# Reading an antibody interface, substitution by substitution

The starting design is an antibody Fv, made of heavy (HC) and light (LC) chain variable domains, modelled against a DUF2917 domain-containing protein from *Caenimonas sedimenti*.

Target sequence: MLRPMESINVKPNVTRWFAVNLAEGATEELPPAEGRMVVHCRTGALWITHDGDPRDVILDENESYLVDRRDRMMVHALRGSGLEIEVGAG

Starting design: VH: QVQLKESGPDLVQPSQTLSLTCTVSGFYLTSRAVHWVRQPPGKGLEWVGTLSIDGKTYYNSALKSRLSISRDTSKNQVFLKLSSLETEDTAMYYCTRSSSNDYFFTSLLYWGQGTSVTVSS VL: DIQMTQTTSSLSASLGDRVTFSCRASQDIDNKLNWYQQKPDGTVKLLIFYASSLQSGVPSRFSGSGSGTDYSLTIANLEQEDFATYFCQQYSGNTLTFGSGTKLEIK

Co-folded model of the target and the binder:
Amino acid sequence: MLRPMESINVKPNVTRWFAVNLAEGATEELPPAEGRMVVHCRTGALWITHDGDPRDVILDENESYLVDRRDRMMVHALRGSGLEIEVGAG
Amino acid sequence: QVQLKESGPDLVQPSQTLSLTCTVSGFYLTSRAVHWVRQPPGKGLEWVGTLSIDGKTYYNSALKSRLSISRDTSKNQVFLKLSSLETEDTAMYYCTRSSSNDYFFTSLLYWGQGTSVTVSS
Amino acid sequence: DIQMTQTTSSLSASLGDRVTFSCRASQDIDNKLNWYQQKPDGTVKLLIFYASSLQSGVPSRFSGSGSGTDYSLTIANLEQEDFATYFCQQYSGNTLTFGSGTKLEIK
């Protein structure tokens, strides 16, 4: 489970960045953000899904996903992966 | 590694049809959208059209009546045909690929080297 | 169709300067706006996507801002490799439209 990095009462004017490393085969839930949320695949490869969404978002190294739903999001590492999560007002 | 390479004639005559091929590697055409973008000499970038992952096409309205984009997924090729050529169609033609398989998020991350096309009698 | 306007065709600046490029859409594009750098050799590189997100590998001296119809790209602390042409591009409404570009020249 990802560390709850945000929980500061002062926002959403501030962009925050969270670095996450996932071993191959690991799956983590990313909680939805009220503002913009971008998942950046820095190394490795990611498979991202949302509850109720038949789409599978696949990211290779240096690719990014602008999160477009508030449904529960799962991130699966297809290879050992480093990702950064950008959360902010825009 | 993702690669895109444009090929086709470098000199064509007005009223003829331009046929360009974009050969891709490092991804499947069913997993990422591919776009054609052109640049006339000394001018800016102009979107020509898009082939989405489900095979739908989207065209620049100014070119739509003369334009056809298609693919052969088994050969990893995307095709551009532009008919009734005019000298104003002289440009560098690029094929580019989207950054993810979500076609609603269209940022052009990977670019081919481009192929130069001159339309002249 | 959505028109993208970059009114300034060229800017002059010195190494170390901060410069800002402007881009205006003919209608609200809901931050669906990207910025590209084109070097003199024709090479095109994505810098900023969705108005303000930095593409992997792009130096942090680049930043994007704006909303609605008005968007900006800022380069802080200009370096030699930054002298190039900059294009904005929208992707709202299943179309892609580029601005005409702004060339950054050394003063």

Residues are numbered sequentially along each chain, without an antibody numbering scheme. All structures and binding outcomes here are computational estimates, and none has been measured.

The HC meets a largely acidic stretch of the target. HC R32 forms salt bridges with target D60 and E63, and HC R97 also pairs with E63. HC N101 hydrogen-bonds to the target backbone at D56 and I58, while HC D102 pairs with target R55 but lies near the like-charged D68.

The LC rests on the target's strands. LC F49 and Y50 cover target R36, V38, H40, S64 and L66, and polar residues in CDR-L2 bond to target R36, R42, N62 and E86.

Each trial is compared with the template, the best design up to that point.

## Trial 1: HC S99N and HC S100G

This CDR-H3 pair is predicted to improve binding and becomes the template. Both serines only graze the target. HC N99 now packs against target E63 and hydrogen-bonds to the backbone of S64, HC G100 bonds to E63 through its own backbone, and HC N101 gains packing on target I58. Asparagine's reach and glycine's flexibility may seat the loop more closely, though their contributions cannot be separated.

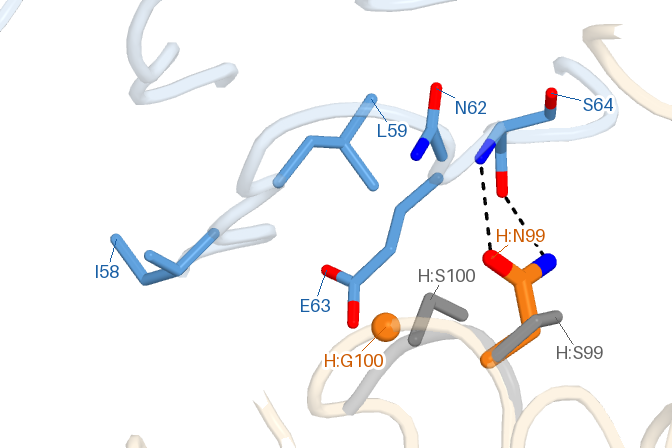
HC S99N and S100G near target I58, E63 and S64, with old side chains gray, new ones orange and target residues blue. Throughout, dashed lines are the polar contacts of just the one model drawn; the discussion ignores those that don't recur across predictions.

## Trial 2: HC R32S and LC Y50L

The calculation strongly disfavors these substitutions and finds no reliable binding arrangement, so the template stays. In CDR-H1, serine cannot replace the salt bridges from HC R32 to target D60 and E63. In CDR-L2, leucine lacks the broad ring that LC Y50 lays against target R36 and L66. Either loss could be responsible.

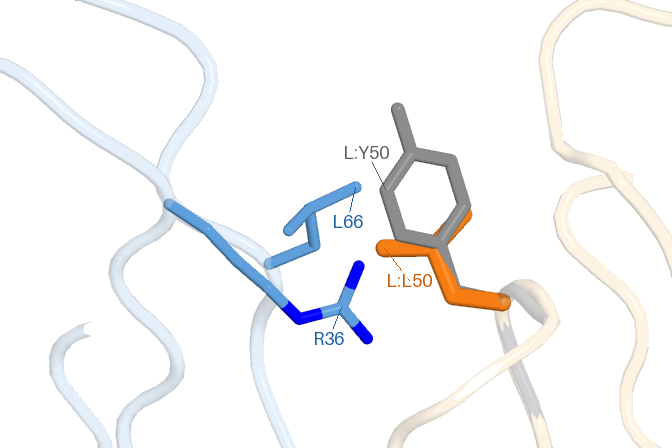
LC Y50L beside target R36 and L66, overlaid on the template's pose.

## Trial 3: HC D102G and LC L54I

Binding is predicted to be severely impaired, with no dependable model of the complex, and the pair is dropped. In the template, HC D102 only brushes target R55, and LC L54 only brushes target H40. Such faint contacts do not explain the result; a change in loop shape is one possibility.

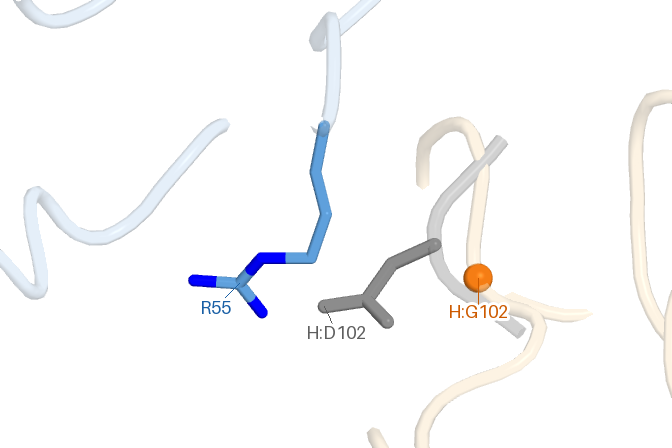
HC D102G near target R55.

## Trial 4: HC F105Y and LC Y91W

Predicted binding is essentially unchanged, so neither substitution is kept. HC position 105, in CDR-H3, makes no lasting target contact with either ring. In CDR-L3, the larger LC W91 reaches target L66, which the tyrosine does not. A new hydrophobic contact need not bring a net gain.

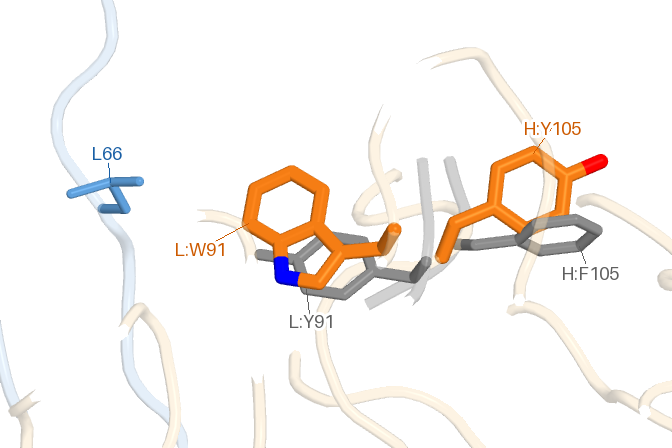
HC F105Y and LC Y91W with target L66.

## Trial 5: HC R32I and HC N101P

This pair is heavily disfavored by the calculation, leaves the binding mode uncertain and is discarded. Isoleucine removes the HC R32 charge that complements target D60 and E63. Proline has neither a side-chain amide nor a backbone NH, so it is poorly equipped to copy the bonds from HC N101 to the target backbone at D56 and I58.

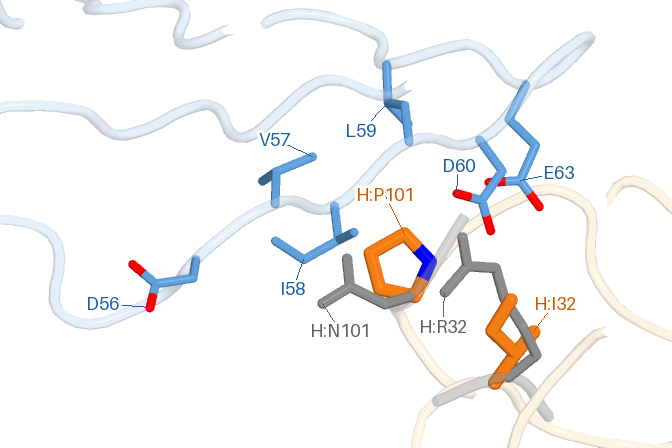
HC R32I and N101P near target D56, I58, D60 and E63, overlaid on the template's pose.

## Trial 6: HC R97E and HC Y110F

The template stands, as these CDR-H3 substitutions are predicted to impair binding greatly and give no trustworthy complex. HC R97E turns the salt-bridge partner of target E63 into a like charge. That seems a likelier cause than removing the hydroxyl from HC Y110, which merely skims target E61 and N62, but neither is tested alone.

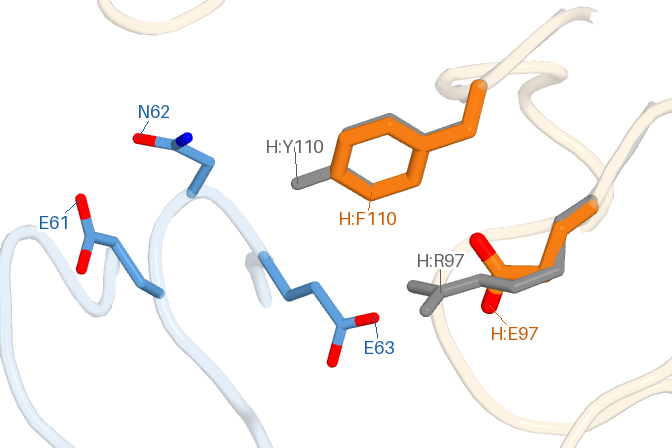
HC R97E and Y110F near target E61, N62 and E63, overlaid on the template's pose.

## Trial 7: LC S52A and LC S56D

The calculation disfavors this CDR-L2 pair by a wide margin and cannot place the antibody reliably, so it is set aside. Alanine removes the hydroxyl of LC S52, which hydrogen-bonds to target R36. LC S56 bonds to target R42 and packs against N62. Aspartate might seem a good partner for that arginine, so charge alone does not explain the outcome.

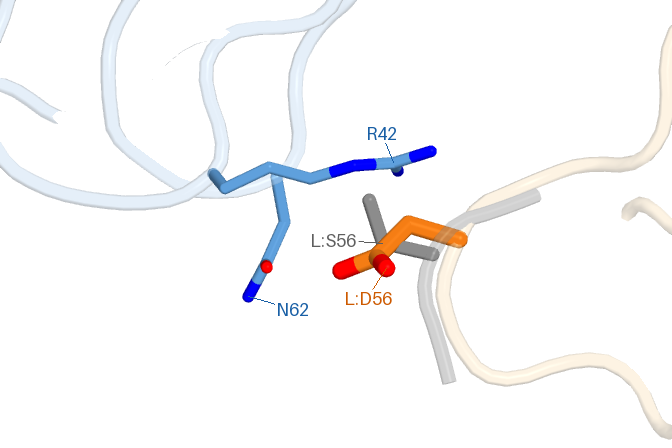
LC S56D beside target R42 and N62.

## Trial 8: HC N101W and LC F49T

Predicted binding is greatly impaired, no clear arrangement emerges, and the template is retained. Tryptophan puts a bulky ring where the small amide of HC N101 fits against target D56, V57 and I58. Threonine removes the ring of LC F49, a framework residue covering target V38, H40 and S64. Crowding at one site and lost packing at the other are both plausible.

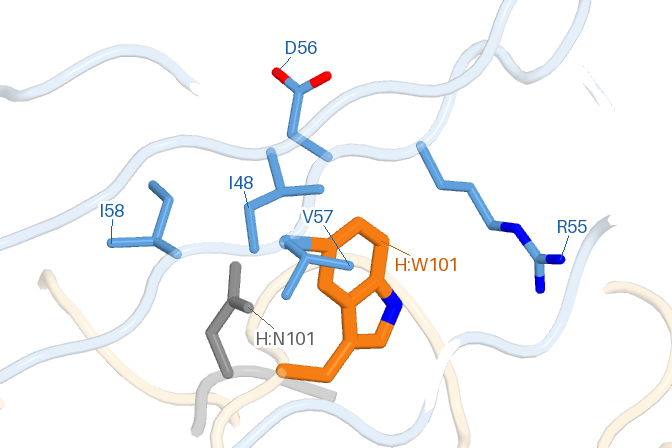
HC N101W near target D56, V57 and I58.

## Trial 9: HC N101S and LC S53N

These substitutions are strongly disfavored too, leaving the modelled complex in doubt, and are not kept. Both preserve polarity but change reach. Serine may be too short to reproduce the backbone bonds of HC N101, and asparagine may not fit where LC S53 links target R36 and E86. Hydrogen bonds depend on geometry as well as chemistry.

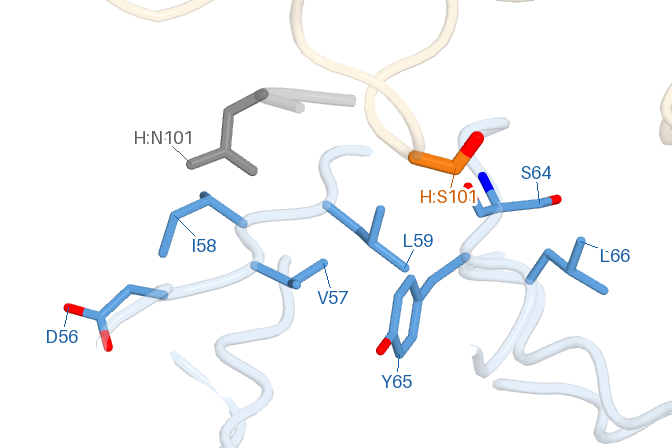
HC N101S near target D56, V57 and I58, overlaid on the template's pose.

## Trial 10: HC L109I and LC Q55D

A large impairment of binding is predicted, without a convincing docked structure, so the template holds. LC Q55 hydrogen-bonds to the backbone of target N62. Aspartate is shorter, cannot normally donate a side-chain hydrogen bond, and brings negative charge toward an acidic stretch. HC L109 hardly meets target N62 and E63, though isoleucine could alter the base of CDR-H3.

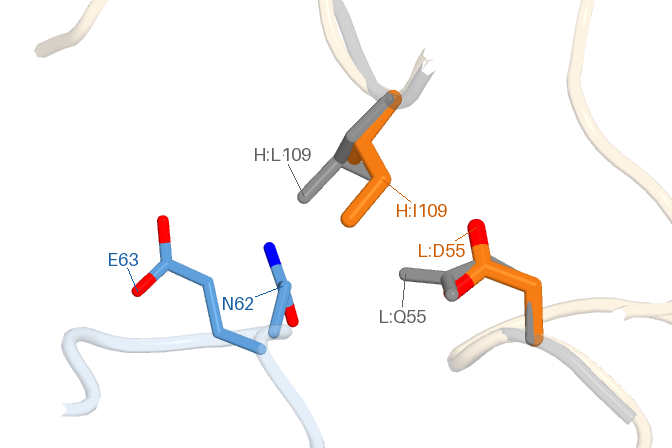
HC L109I and LC Q55D near target N62 and E63, overlaid on the template's pose.

## Trial 11: LC S52Y and LC S56R

The pair is sharply disfavored by the calculation, yields no settled binding mode and is abandoned. Large side chains replace the serines that bond to target R36 and R42. Tyrosine may crowd the first site, while LC R56 could be repelled by target R42.

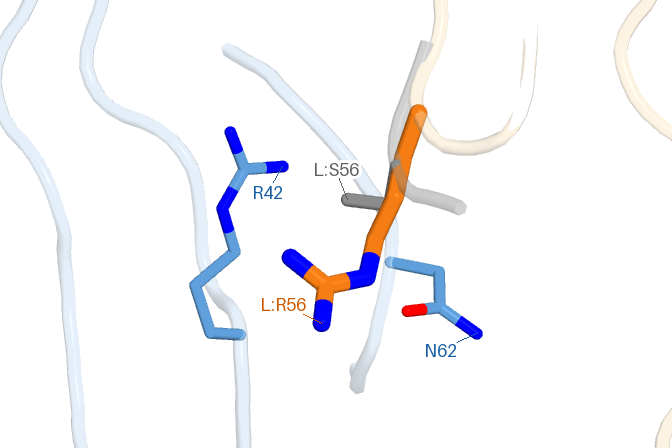
LC S56R beside target R42 and N62.

## Trial 12: HC S107I and LC Y91W

The calculation favors this pair, which becomes the new template. Neither original residue holds a steady target contact, but HC I107 in CDR-H3 and LC W91 both pack against target L66. LC F49 also gains contact with L66, and LC Y50 with target V38, suggesting a more complete hydrophobic cluster. Since LC Y91W brings no gain in trial 4, the isoleucine probably matters, either alone or together with the tryptophan.

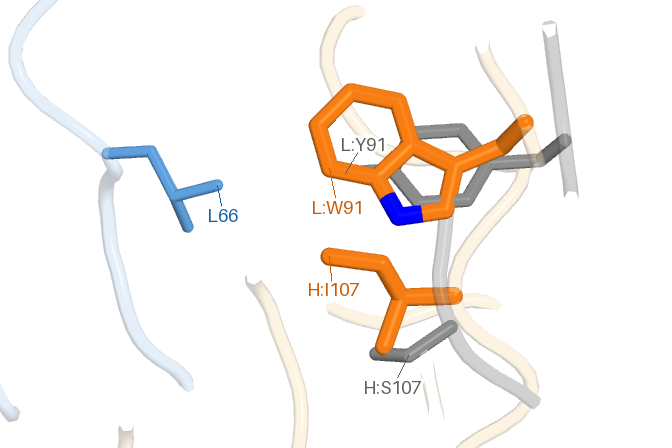
HC S107I and LC Y91W around target L66.

## Trial 13: HC D102T and HC F105Y

Binding is predicted to be much impaired, the antibody's placement is unresolved, and the pair is left behind. Neither position touches the target consistently in this template, so contacts offer no explanation. HC F105Y is tolerated in trial 4, which casts suspicion on HC D102T. Together with trial 3, this hints that the aspartate supports the shape of CDR-H3.

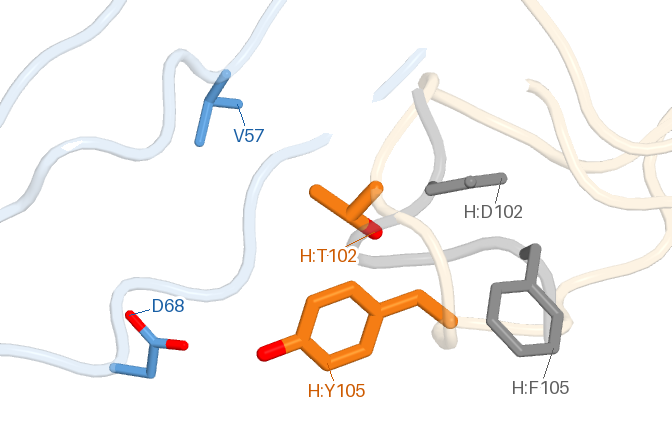
HC D102T and F105Y with target V57 and D68, overlaid on the template's pose.

## Trial 14: LC L54M and LC S56G

The calculation is about neutral on these substitutions, so the template is unchanged. LC M54, like the leucine, only grazes target H40. LC G56 gives up the serine's hydrogen bond to target R42 and its packing on N62. That bond therefore looks dispensable, and losing it is unlikely to be the whole explanation for trials 7 and 11.

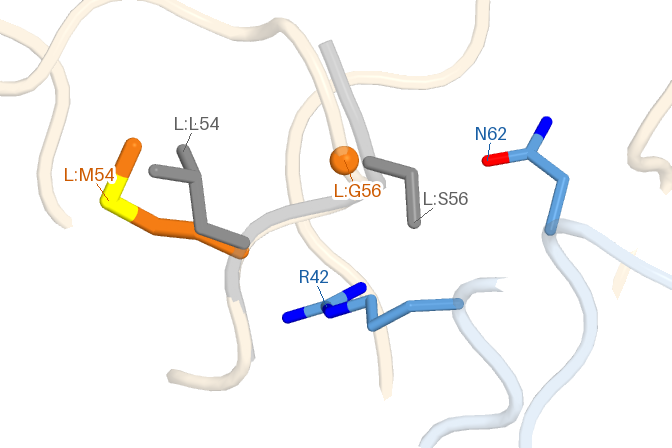
LC L54M and S56G with target R42 and N62.

## Trial 15: HC Y103D and HC F105Y

Binding is predicted to improve, and both CDR-H3 substitutions enter the template. HC Y103 packs on target R55 and V57 and bonds to the backbone of D56, whereas HC D103 makes no persistent contact. HC position 105 still makes none. The gain is thus not explained by contacts at these positions. Aspartate might help the loop settle or suit the nearby positive charge of target R55, but it is not tested alone.

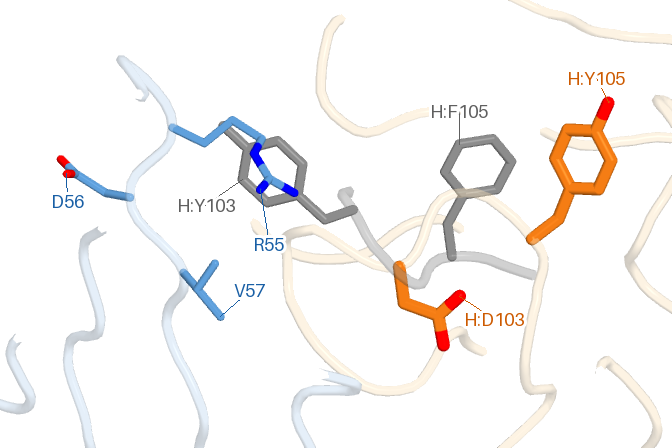
HC Y103D and F105Y near target R55, D56 and V57.

## Trial 16: HC N101D and HC L109E

The calculation weighs heavily against this pair and produces no credible complex, so it is not adopted. Aspartate keeps the shape of HC N101 but loses its side-chain hydrogen-bond donor and adds negative charge beside target D56. HC L109E likewise places an acid near target E63. Repulsion could arise at either site.

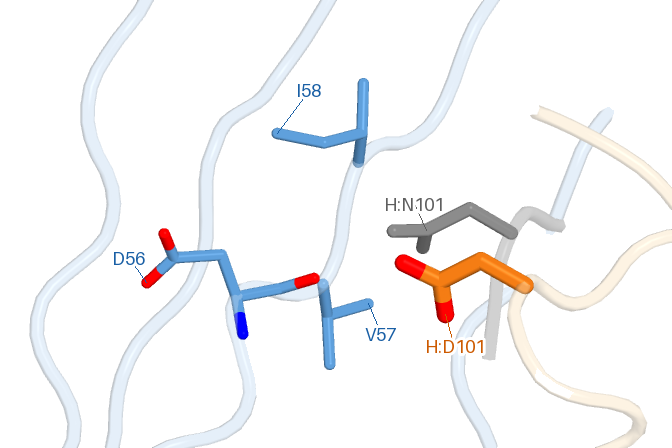
HC N101D near target D56, V57 and I58, overlaid on the template's pose.

## Trial 17: HC Y110G and LC S56R

These substitutions are predicted to impair binding severely, with no well-defined arrangement, and the template remains. As in trial 11, LC R56 would bring bulk and positive charge close to target R42. HC Y110 has little contact with target E61 and N62, but glycine could loosen the base of CDR-H3.

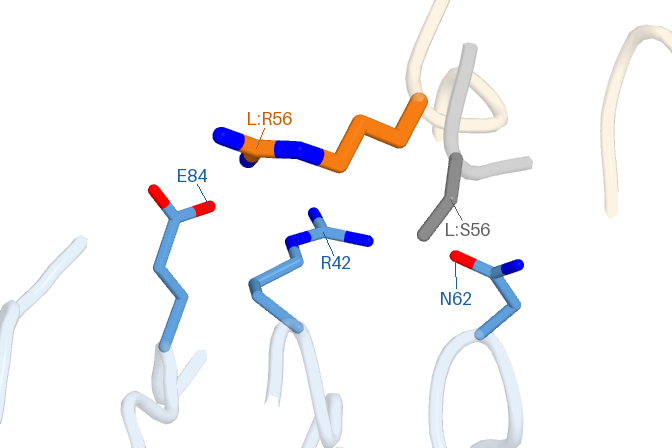
LC S56R near target R42, N62 and E84, overlaid on the template's pose.

## The final design

The best design overall comes from trial 15. It carries HC S99N, S100G, Y103D, F105Y and S107I, plus LC Y91W. Its predicted binding is much better than that of the starting design, and its interface is modelled with confidence.

Final sequence: VH: QVQLKESGPDLVQPSQTLSLTCTVSGFYLTSRAVHWVRQPPGKGLEWVGTLSIDGKTYYNSALKSRLSISRDTSKNQVFLKLSSLETEDTAMYYCTRSNGNDDFYTILLYWGQGTSVTVSS VL: DIQMTQTTSSLSASLGDRVTFSCRASQDIDNKLNWYQQKPDGTVKLLIFYASSLQSGVPSRFSGSGSGTDYSLTIANLEQEDFATYFCQQWSGNTLTFGSGTKLEIK

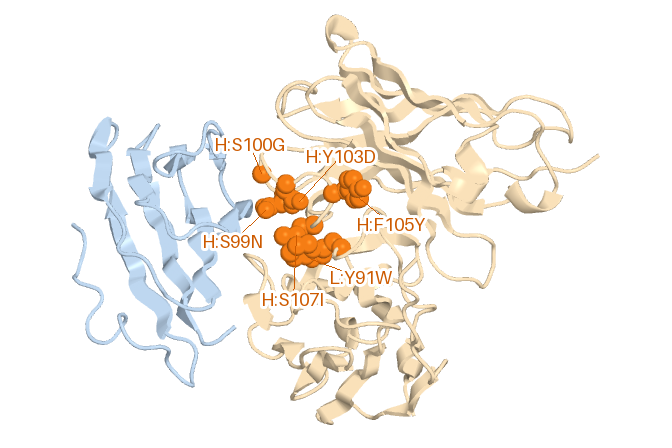
The final complex, with the target pale blue, the binder pale orange and side chains that differ from the start as orange spheres.

## What this target wants from a binder

Along the target's acidic stretch, the predictions favor positive charge and well-placed hydrogen bonds. HC R32 and R97 complement target D60 and E63, HC N99 and N101 engage the target backbone, and HC G100 accompanies them. Every variant replacing HC N101 or D102 is strongly disfavored, and in the final model HC D102 again forms a salt bridge with target R55.

Around target V38 and L66, the predictions favor hydrophobic packing from LC F49, Y50 and W91 together with HC I107. Beside this cluster, LC S52 and S53 offer small hydroxyl groups to target R36 and E86, and LC Q55 offers an amide to the backbone of target N62. LC position 56 appears to accept serine or glycine.

The calculations argue against new acids facing target D56 or E63, bulky or charged replacements for the CDR-L2 serines, and removing the rings of LC F49 or Y50. Because every trial changes a pair of residues, these preferences for individual positions remain inferences.